Study questions: a nanobody on a precorrin methylase

The target is a precorrin methylase from Rhodobacterales, shown as a sequence that may be only one domain of the protein. Enzymes of this family add methyl groups to intermediates on the way to vitamin B12.

Target sequence: MKIAGIGFRSGATIGSVLDAMERAGATGLRRLAVPAAKRDDPLISELIAQGFEVTPIPCETLARIATPTQSRISLHVYGTGSVAEACALAAGANSRLLVVRVVSADRMATAALAETGENS

The binder is a nanobody of 118 residues, numbered sequentially along the chain rather than by an antibody scheme.

Starting nanobody: EVQLVESGGGLVQAGGSLRLSCAASGSNFRTSIHRWYRQAPGKQRELVASIISGWGPAYVDSVKGRFTISRDNAENTLYLQMNSLKPEDTAVYYCWDKDIRTNGPGYWGQGTQVTVSS

Modelled complex:
């Protein structure tokens, strides 16, 4: 089962998230993982209203996850190299990345794609 | 600047069908989210269906299998096909348009009344 991990900056639009997902090859995918710190952002309500299933990932979980890509902002804010990758990996058991972090054209959102449900 | 005009409401017997239309002007229609909402007397306005290009439609459970949202990008028109209507579907139906590239509240139509009699 596939899931997209999503990071976004204050002021991102639903278009920012959808663009990042499309660039990650996740067009049509409705399972999302986001940082729990963003749970109350109006963008999350908009995504849920569009039929997205949004799983919030606790910050302590994100901080434990090693990621292939790194950003200074993600390290400062979440303690992980990439919040999008960490969210995608954390959302299910035995996850692996299919697509590492990509950035929307407006640079307001990031997406990564993971697959879950395989054994160890 | 976006203006939305609903039409196609009316009185119909239970089990019947209606097709609602929403004509949009001034919209970036192709890059917008489109939704139908409804509001029954004494109740809060509730989402019925939504559509976004590339992700297809979504429906609330109470209308799945009975209602179909669609749109015609060439005519800038949003539709709601309502089949197997029930008295519980009686409400004012509103269309809604929001450009996915903005964080504004979106734009509402004035509503069209749907009344389903038993």
């Amino acid at each position: 089962m596939k899931i997209a991990g999503i990071g976004f900056r204050s002021g991102a639009t639903i278009g920012s998230v959808l663009d990042a997902m499309e660039r990650a090859g996740a067009t049509g995918l409705r399972r999302l993982a986001v940082p729990a710190a963003k749970r109350d952002d109006p963008l999350i309500s908009e995504l849920i209203a569009q039929g997205f299933e949004v799983t919030p990932i606790p910050c302590e979980t994100l901080a434990r996850i090693a990621t292939p890509t790194q950003s200074r902002i993600s390290l400062h804010v979440y303690g992980t190299g990439s919040v999008a990758e960490a969210c995608a990996l954390a959302a299910g058991a035995n996850s692996r990345l299919l697509v590492v972090r990509v950035v929307s054209a407006d640079r307001m959102a990031t997406a990564a794609l993971a697959e879950t449900g395989e054994n160890s | 600047e976006v203006q939305l005009v609903e039409s196609g409401g009316g009185l119909v017997q239970a089990g019947g069908s209606l097709r609602l239309s929403c004509a949009a002007s001034g919209s970036n229609f192709r890059t917008s989210i489109h939704r139908w909402y409804r509001q029954a007397p004494g109740k809060q306005r509730e989402l019925v269906a939504s559509i976004i290009s590339g992700w297809g439609p979504a429906y609330v459970d109470s209308v799945k299998g009975r209602f179909t949202i669609s749109r015609d990008n060439a005519e800038n028109t949003l539709y709601l096909q309502m089949n197997s209507l029930k008295p519980e579907d009686t409400a004012v139906y509103y269309c809604w348009d929001k450009d996915i590239r903005t964080n504004g509240p979106g734009y509402w139509g004035q509503g069209t009344q749907v009344t389903v009699s038993s």

The site combines helix and loop. Its helical residues are Ile14, Gly15, Leu18, Met21, Glu46, Ala49 and Gln50; its loops supply Gly11, Ala12, Thr13, Ala26, Thr27, Gly28, Leu29, Arg30, Gly51 and Phe52. The surface is therefore partly greasy, with exposed backbone, an acid at Glu46 and a base at Arg30. Every structure and outcome below is computed; no experiment has tested any of them. Each round mutates the best design so far.

Round one combines Ile33Asn, Trp55Asp and Asn103Ile. In the nanobody, Ile33 packs against target Ile14 and Gln50. Trp55 covers Leu18, Met21, Thr27, Gly28 and Phe52, while its backbone hydrogen-bonds to Arg30. The Asn103 side chain bonds to the backbone of Gly11 and rests on Thr13. What happens when all three change?

The variant ranks far worse, and the start remains the best design so far. The model finds no reliable placement, so there are no new contacts to read. A likely factor is the swap of greasy side chains for polar or charged ones at 33 and 55, though the three mutations cannot be separated.

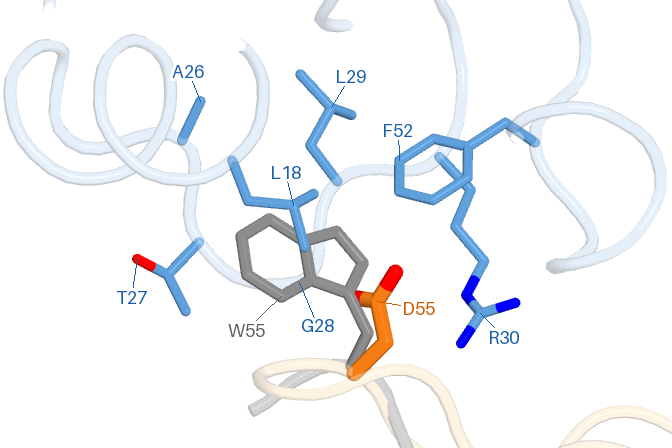
Close-up of Trp55Asp laid onto the earlier design's pose, with the old side chain gray, the new one orange and target residues, including Leu18, Thr27, Gly28 and Phe52, blue. In every panel, a dashed line is a polar contact in that particular model; only those that persist from model to model count as bonds in the text.

Now take Ile52Leu, Lys98Gly and Ile100Glu. Binder Ile52 packs on target Leu18 and Gln50, and Lys98 forms a salt bridge with Glu46. Ile100 packs on Ile14 and Gly15, and its backbone pairs with Thr13 and Gly15. Does this set help?

The predicted effect is strongly negative, so the start is kept. Again the pose is not dependable. Losing the positive charge that faces Glu46 while adding a negative one at 100 probably hurts, but the round does not isolate either change.

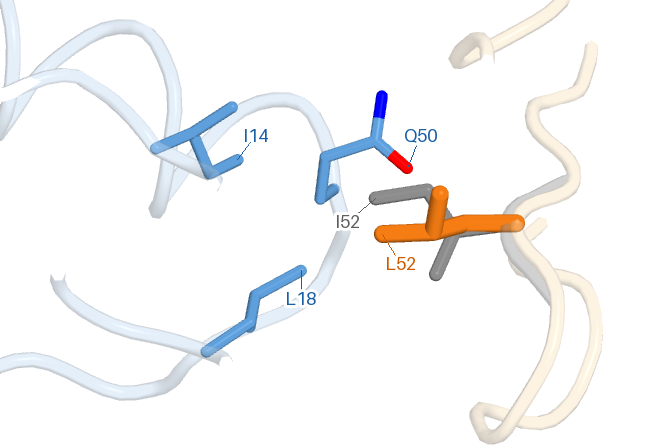
Close-up of Ile52Leu laid onto the earlier design's pose, with target Ile14, Leu18 and Gln50.

How does the start respond to Ile52Val, Trp55Glu and Ala58Glu? Ile52 and Trp55 have the contacts already described; Ala58 only skims target Arg30, Gln50 and Gly51.

It ranks far lower, and nothing is carried forward. No trustworthy pose emerges. Two new acids near Arg30 might look attractive on charge alone, yet Trp55Glu also gives up a large aromatic surface over a greasy patch, which may cost more.

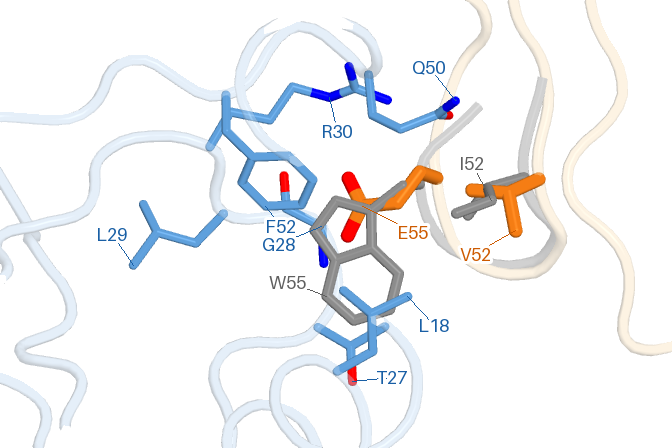
Close-up of Trp55Glu and Ile52Val laid onto the earlier design's pose, with target Leu18, Thr27, Gly28, Arg30, Gln50 and Phe52.

A gentler change at 55 comes next: Trp55Tyr, joined by Gly54Asp and Pro57Ser. Gly54 lies lightly against target Thr27 and Gly28, and Pro57 just reaches Arg30. Is an aromatic ring at 55 enough?

Not in this company: the variant ranks far worse, and the start stands. Its placement is uncertain, so the contacts offer no explanation. Tyrosine is smaller than tryptophan, but the fault could equally lie with Asp54 or Ser57.

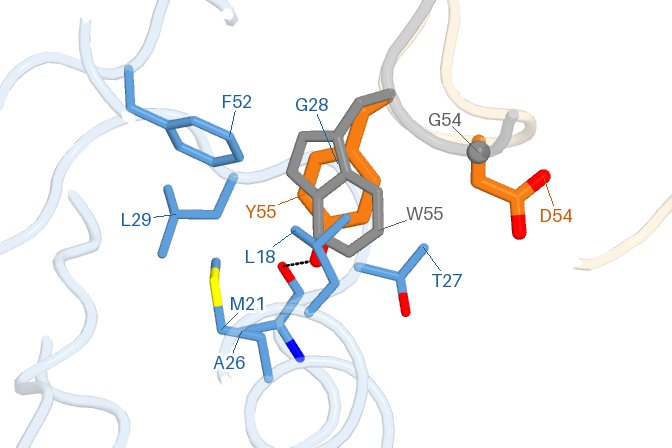
Close-up of Trp55Tyr and Gly54Asp beside target Leu18, Met21, Thr27, Gly28 and Phe52.

The fifth round makes a single mutation, Ile100Trp. The old isoleucine packs on target Ile14 and Gly15, with backbone hydrogen bonds to Thr13 and Gly15. What does a much bulkier side chain do here?

This variant ranks far better and becomes the best design so far. Trp100 now packs on target Leu18, Asp19 and Glu22. Nearby, Ile33 trades Ile14 for Leu18, Ala58 packs on Gln50, and Arg101 gains a salt bridge with Glu22. The Lys98 bridge to Glu46 and the Asn103 bond to Gly11 disappear. The larger aromatic surface plausibly outweighs those losses.

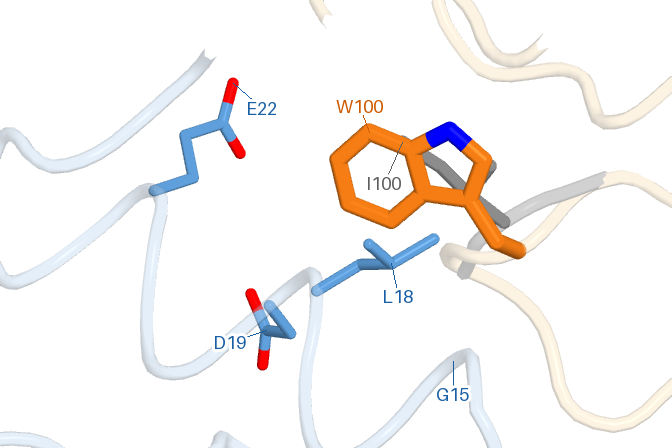
Close-up of Ile100Trp, with the old binder laid onto the new pose, near target Gly15, Leu18, Asp19 and Glu22.

What if Trp100Ile restores the original residue while Arg30Ser and Thr31Arg are added? Trp100 touches target Leu18, Asp19 and Glu22; binder Arg30 and Thr31 have no steady contact with the target.

The combination ranks worse, and the Trp100 design is kept. Ile100 returns to Ile14 and Gly15 and regains its backbone bonds to Thr13 and Gly15. Lys98 again bridges to Glu46, while Arg101 loses its bridge to Glu22. Ser30 and Arg31 still make no steady contact, so the loss of Trp100's aromatic surface is the likelier cause, though not a proven one.

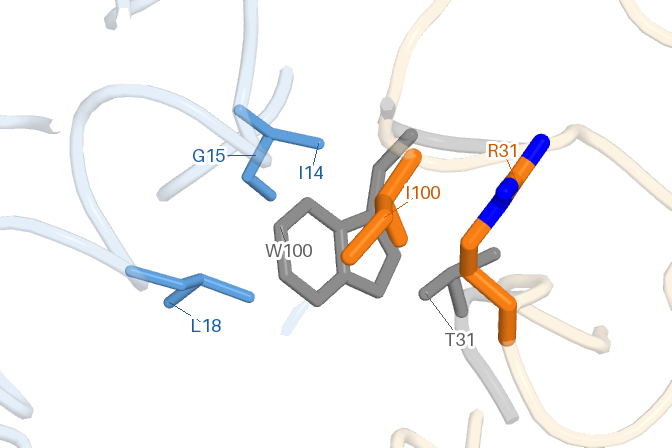
Close-up of Trp100Ile and Thr31Arg, with the old binder laid onto the new pose, near target Ile14, Gly15 and Leu18.

Round seven brings Ser50Pro, Gly56Ala and Trp100Asn. Binder Ser50 hydrogen-bonds to target Gln50, the backbone of Gly56 bonds to Arg30, and Trp100 sits on Leu18, Asp19 and Glu22. Can a small polar residue follow tryptophan at 100?

Here it can: the predicted effect is positive, and all three mutations are carried forward. Pro50 packs on target Gln50, Ala56 keeps its backbone bond to Arg30, and Asn100 packs on Gly15 with backbone bonds to Thr13 and Gly15. Ile33 shifts back to Ile14 and Gln50, while Arg35 loses a salt bridge with Glu46. The contacts do not settle the reason, since the lower-ranked Ile100 had the same backbone bonds.

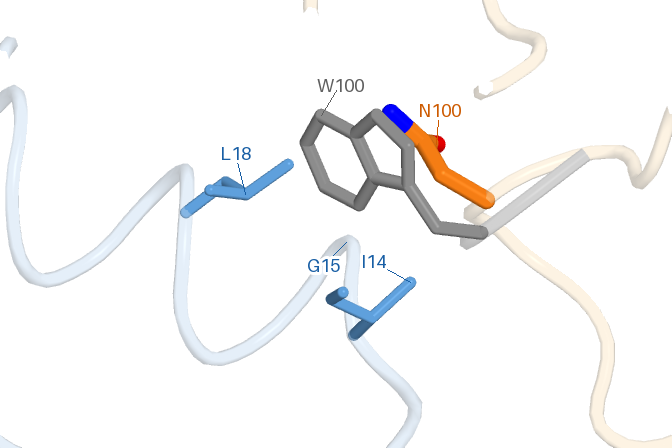
Close-up of Trp100Asn, with the old binder laid onto the new pose, near target Ile14, Gly15 and Leu18.

Next come Ile33Tyr, Gly54Pro and Ala56Gly. Ile33 packs on target Ile14 and Gln50, Gly54 lightly meets Thr27, and the backbone of Ala56 bonds to Arg30. Where does this set land?

It ranks far lower, leaving the round-seven design in place. The model cannot settle the complex, and so cannot say which mutation is to blame. Proline is bulkier and stiffer than glycine, which makes Gly54Pro one suspect.

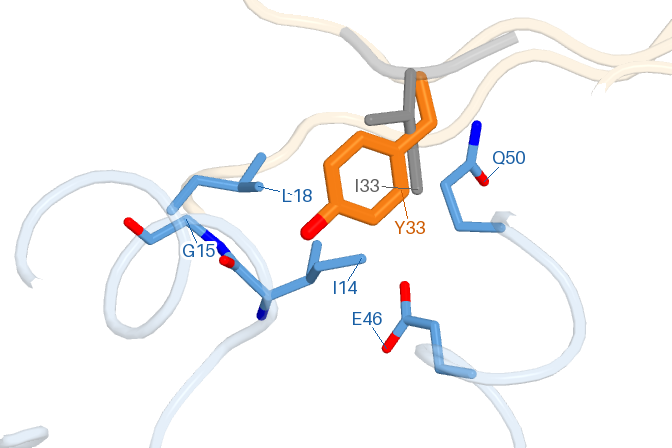
Close-up of Ile33Tyr laid onto the earlier design's pose, with target Ile14, Gly15, Leu18, Glu46 and Gln50.

Ile33Tyr appears again, now with Pro50Ser and Asn100Thr. Ile33 and Pro50 both pack on target Gln50, Ile33 also on Ile14; Asn100 packs on Gly15 and pairs through its backbone with Thr13 and Gly15. Do the new partners matter?

The trio ranks better and becomes the best design so far. Tyr33 keeps Ile14 and Gln50 and adds a hydrogen bond to Glu46. Ser50 packs on Gln50, and its side chain bonds to the backbone of Ala49. Thr100 packs on Ile14 and retains both backbone partners. Arg35 also regains its salt bridge with Glu46. Tyrosine's mix of aromatic surface and polarity suits this spot, although the credit is shared among three mutations.

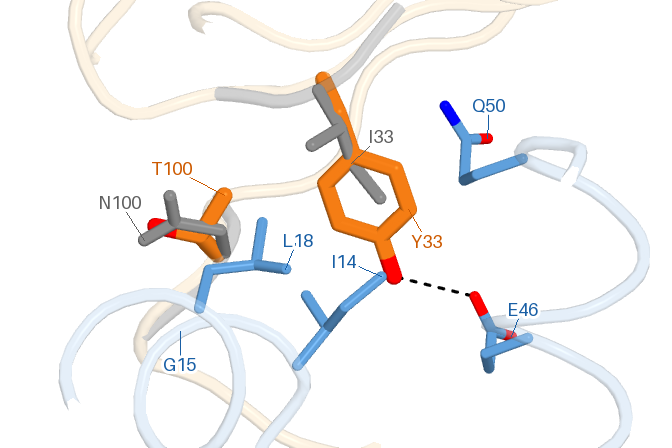
Close-up of Asn100Thr and Ile33Tyr near target Ile14, Gly15, Leu18, Glu46 and Gln50.

What follows from Tyr33Ile, Ala58Ser and Arg101Lys? Tyr33 holds target Ile14, Gln50 and Glu46; Ala58 grazes Arg30, Gln50 and Gly51; Arg101 grazes Thr13.

The predicted effect is strongly negative, and Tyr33 stays. Ile33 still packs on Ile14 and Gln50 but has no bond to Glu46. The Arg35 bridge to Glu46 goes too, as does Leu47's packing on Ala49. Ser58 and Lys101 make only marginal contacts. Lost polar contact with Glu46 is a reasonable suspect.

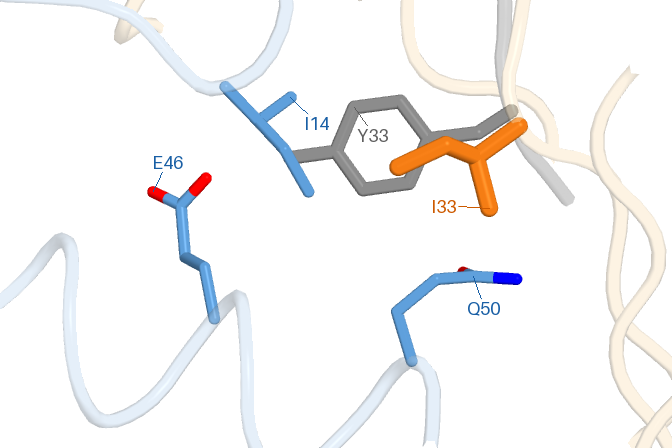
Close-up of Tyr33Ile near target Ile14, Glu46 and Gln50.

Consider Ser50Asp, Ile52Pro and Ala56Ser. The Ser50 side chain bonds to the backbone of target Ala49 and packs on Gln50; Ile52 packs on Ile14 and Leu18; the backbone of Ala56 bonds to Arg30. Is the middle of the interface tolerant?

Apparently not of this set, which ranks far worse and is dropped. There is no firm pose to inspect. Asp50 would bring negative charge into the neighborhood of Glu46, a possible penalty, but Pro52 and Ser56 may contribute as well.

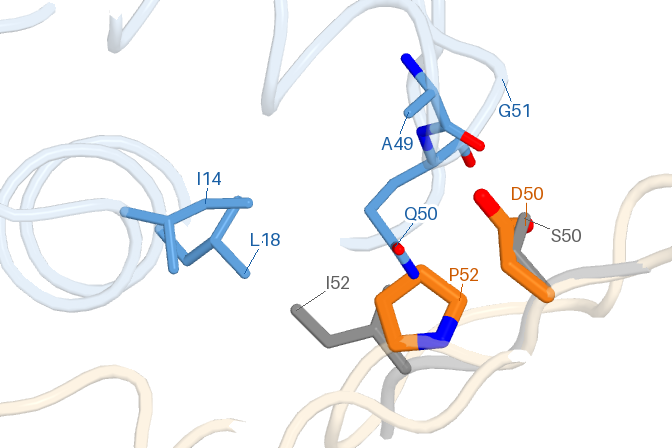
Close-up of Ile52Pro and Ser50Asp laid onto the earlier design's pose, with target Ile14, Leu18, Ala49, Gln50 and Gly51.

Round twelve tests Tyr33Ile with Pro57Asp and Asn103Thr. Tyr33 contacts target Ile14, Gln50 and Glu46, the backbone of Pro57 bonds to Arg30, and the Asn103 side chain bonds to the backbone of Gly11. What is the result?

Far lower in rank, so the round-nine design remains. The placement is again unreliable. Losing tyrosine's polar group may contribute, but Asp57 and Thr103 are untested alone.

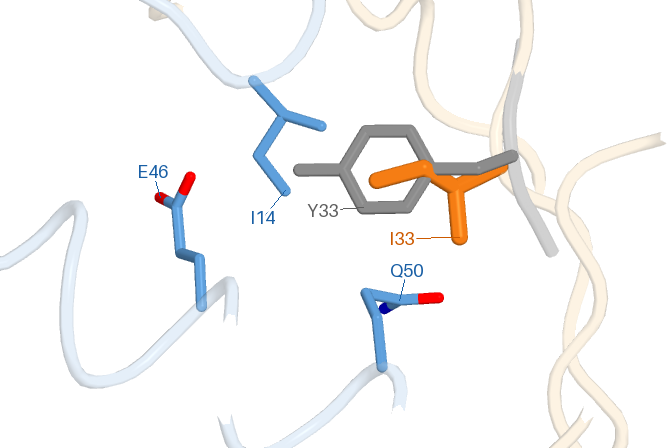
Close-up of Tyr33Ile near target Ile14, Glu46 and Gln50.

Arg101Lys now stands alone. Arg101 barely contacts target Thr13. Does exchanging one positive side chain for another matter?

Hardly: the two designs rank about level, and the arginine version is kept. Lys101 makes the same marginal contact with Thr13. Like charge at the edge of the interface fits the flat result.

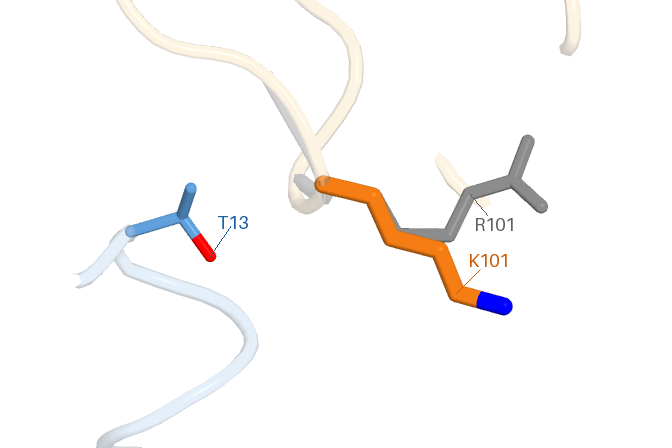
Close-up of Arg101Lys near target Thr13.

Then Ile52Ser, Ala56Glu and Asn103Tyr arrive together. Ile52 packs on target Ile14 and Leu18, the backbone of Ala56 bonds to Arg30, and the Asn103 side chain bonds to the backbone of Gly11. Can these positions change at once?

The variant ranks far worse, and none of it is retained. No dependable pose is available. Ser52 is smaller and more polar than the greasy residue it replaces, a plausible weakness, but the round cannot single it out.

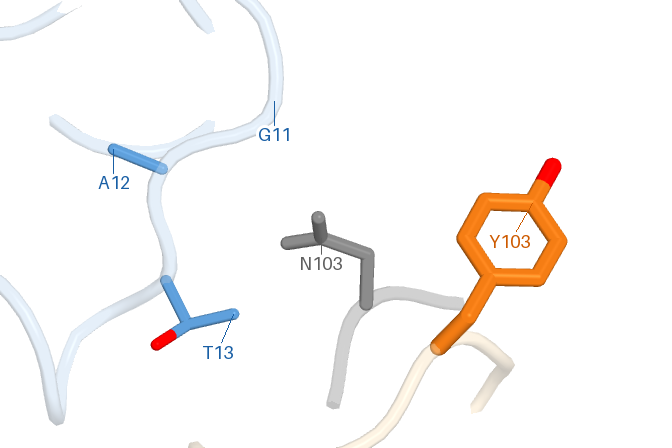
Close-up of Asn103Tyr laid onto the earlier design's pose, with target Gly11, Ala12 and Thr13.

Tyr33Leu is made by itself. Given Tyr33's packing on target Ile14 and Gln50 and its hydrogen bond to Glu46, is a greasy side chain sufficient?

No: this single mutation ranks far lower, and Tyr33 is retained. Leu33 packs only on Gln50. Lys98 picks up a salt bridge with Glu46, but Arg35 loses its own bridge there and its bond to Gln50. Leucine has neither the ring nor the polar group of tyrosine, which probably explains much of the drop.

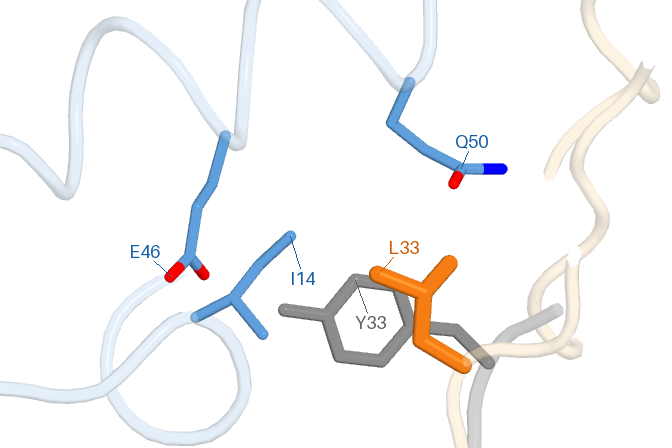
Close-up of Tyr33Leu near target Ile14, Glu46 and Gln50.

How does Tyr33Leu fare with Ile52Met and Asn103Asp? The residues replaced contact, in turn, target Ile14, Gln50 and Glu46; Ile14 and Leu18; and the backbone of Gly11.

This set also ranks far worse, so the best design so far is unchanged. Its pose is not credible enough to interpret. Leu33 is already harmful alone in the predictions; what Met52 and Asp103 add is unknown.

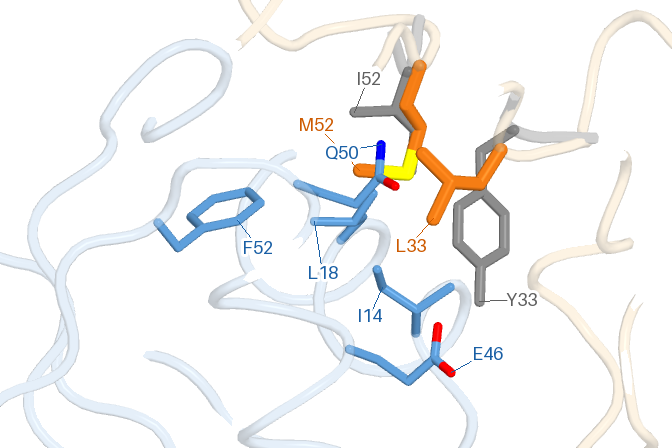
Close-up of Ile52Met and Tyr33Leu laid onto the earlier design's pose, with target Ile14, Leu18, Glu46, Gln50 and Phe52.

Trp55Tyr returns, this time with Ala58Arg and Thr102Ile. Trp55 packs on target Leu18, Met21, Thr27, Gly28 and Phe52, and its side chain bonds to the backbone of Leu29. Ala58 skims Arg30, Gln50 and Gly51; Thr102 skims Thr13. What changes?

The design ranks worse and is set aside. Tyr55 still covers much of the patch but loses Met21 and the bond to Leu29. Arg58 packs on Arg30 and Gly51, placing like charges close together. That repulsion and the smaller ring are both credible causes. Ile102 still only skims Thr13.

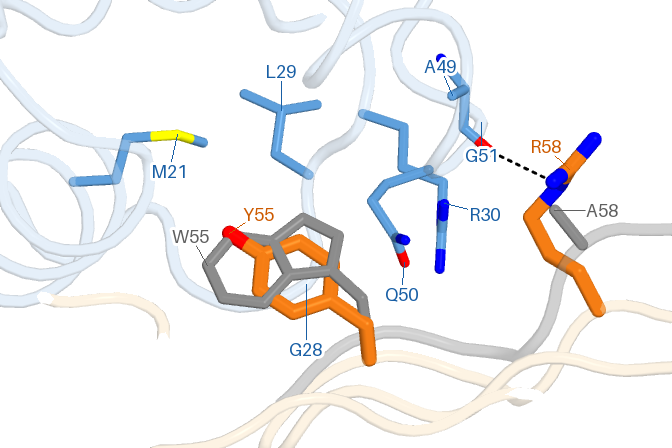
Close-up of Trp55Tyr and Ala58Arg near target Met21, Gly28, Leu29, Arg30, Gln50 and Gly51.

Could tryptophan come back at 100? Thr100Trp is paired with Thr102Ser and Asn103Gly. Thr100 packs on target Ile14 and pairs through its backbone with Thr13 and Gly15; Thr102 is marginal at Thr13; Asn103 bonds to the backbone of Gly11.

In this setting the predicted effect is strongly negative, and Thr100 stays. The model gives no secure placement. Gly103 has no side chain to replace asparagine's polar contact, a possible cost, while the effect of Trp100 itself stays unresolved.

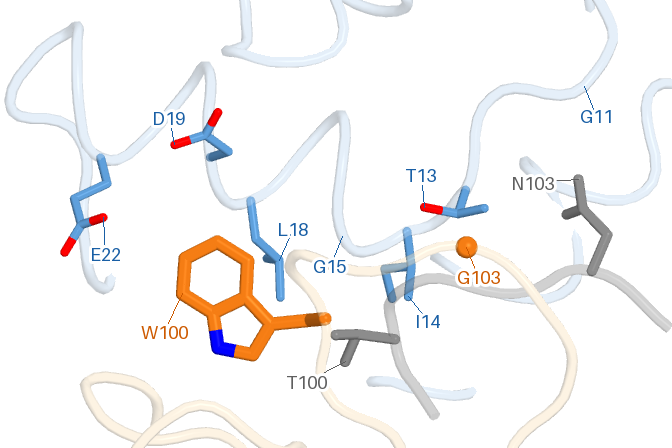
Close-up of Thr100Trp and Asn103Gly near target Gly11, Thr13, Ile14, Gly15, Leu18, Asp19 and Glu22.

Finally, Tyr33Thr is made alone. Tyr33 contacts target Ile14, Gln50 and Glu46. Would a small residue with a hydroxyl group do?

It ranks far worse, and Tyr33 is kept. The pose cannot be trusted. Threonine is polar but lacks the aromatic bulk, which suggests that polarity alone is not enough here.

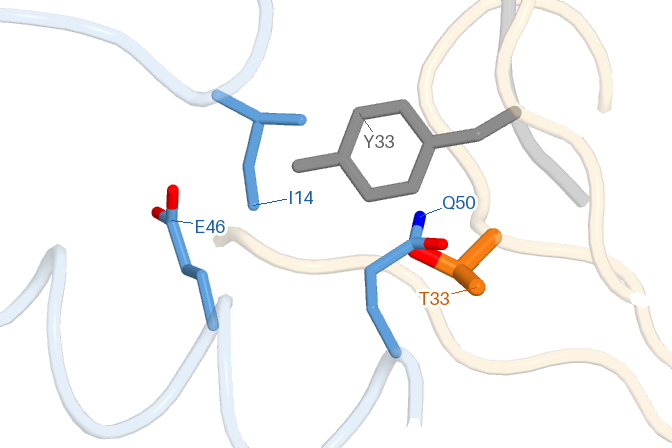
Close-up of Tyr33Thr near target Ile14, Glu46 and Gln50.

Which design leads overall? It is the one from round nine, which ranks far better than the start and differs from it by Ile33Tyr, Gly56Ala and Ile100Thr.

Final nanobody: EVQLVESGGGLVQAGGSLRLSCAASGSNFRTSYHRWYRQAPGKQRELVASIISGWAPAYVDSVKGRFTISRDNAENTLYLQMNSLKPEDTAVYYCWDKDTRTNGPGYWGQGTQVTVSS

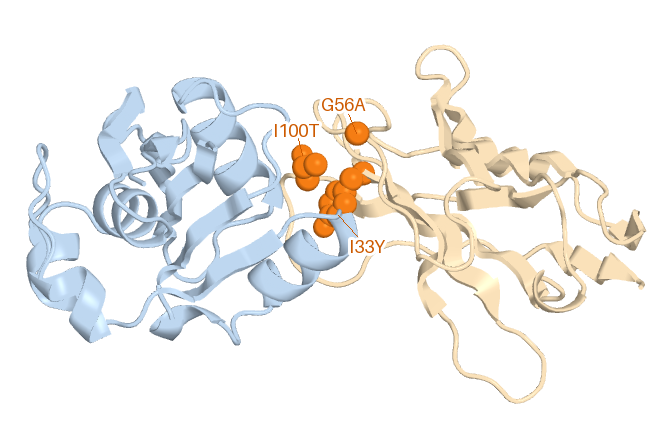
The whole final complex, with the target pale blue, the binder pale orange and the side chains that differ from the start as orange spheres.

What, then, does this target want from a binder? The clearest answer is at 33, where the predictions favor tyrosine: aromatic bulk for Ile14 and Gln50, plus a polar group for Glu46. In the final setting, leucine and threonine each fail alone. Arg35 adds a positive charge opposite Glu46.

At 55 the predictions favor a large aromatic, tryptophan, over Leu18, Met21, Thr27, Gly28 and Phe52. Acids and tyrosine there all rank lower, though always alongside other mutations. At 52, isoleucine suits greasy Ile14 and Leu18; five replacements sit in losing sets, none tested alone. Asn103 likewise merits keeping for its bond to the backbone of Gly11, with the same doubt.

Position 100 depends on its surroundings. Tryptophan helps the start by itself, yet the final design uses a small threonine whose backbone pairs with Thr13 and Gly15. At 50, a small serine serves the final design. Around 54 to 57, backbone bonds to Gly28 and Arg30 argue for caution with bulky or charged changes. Avoid adding positive charge near Arg30 or negative charge near Glu46; both are inferences from mixed rounds. Position 101 looks free to be arginine or lysine.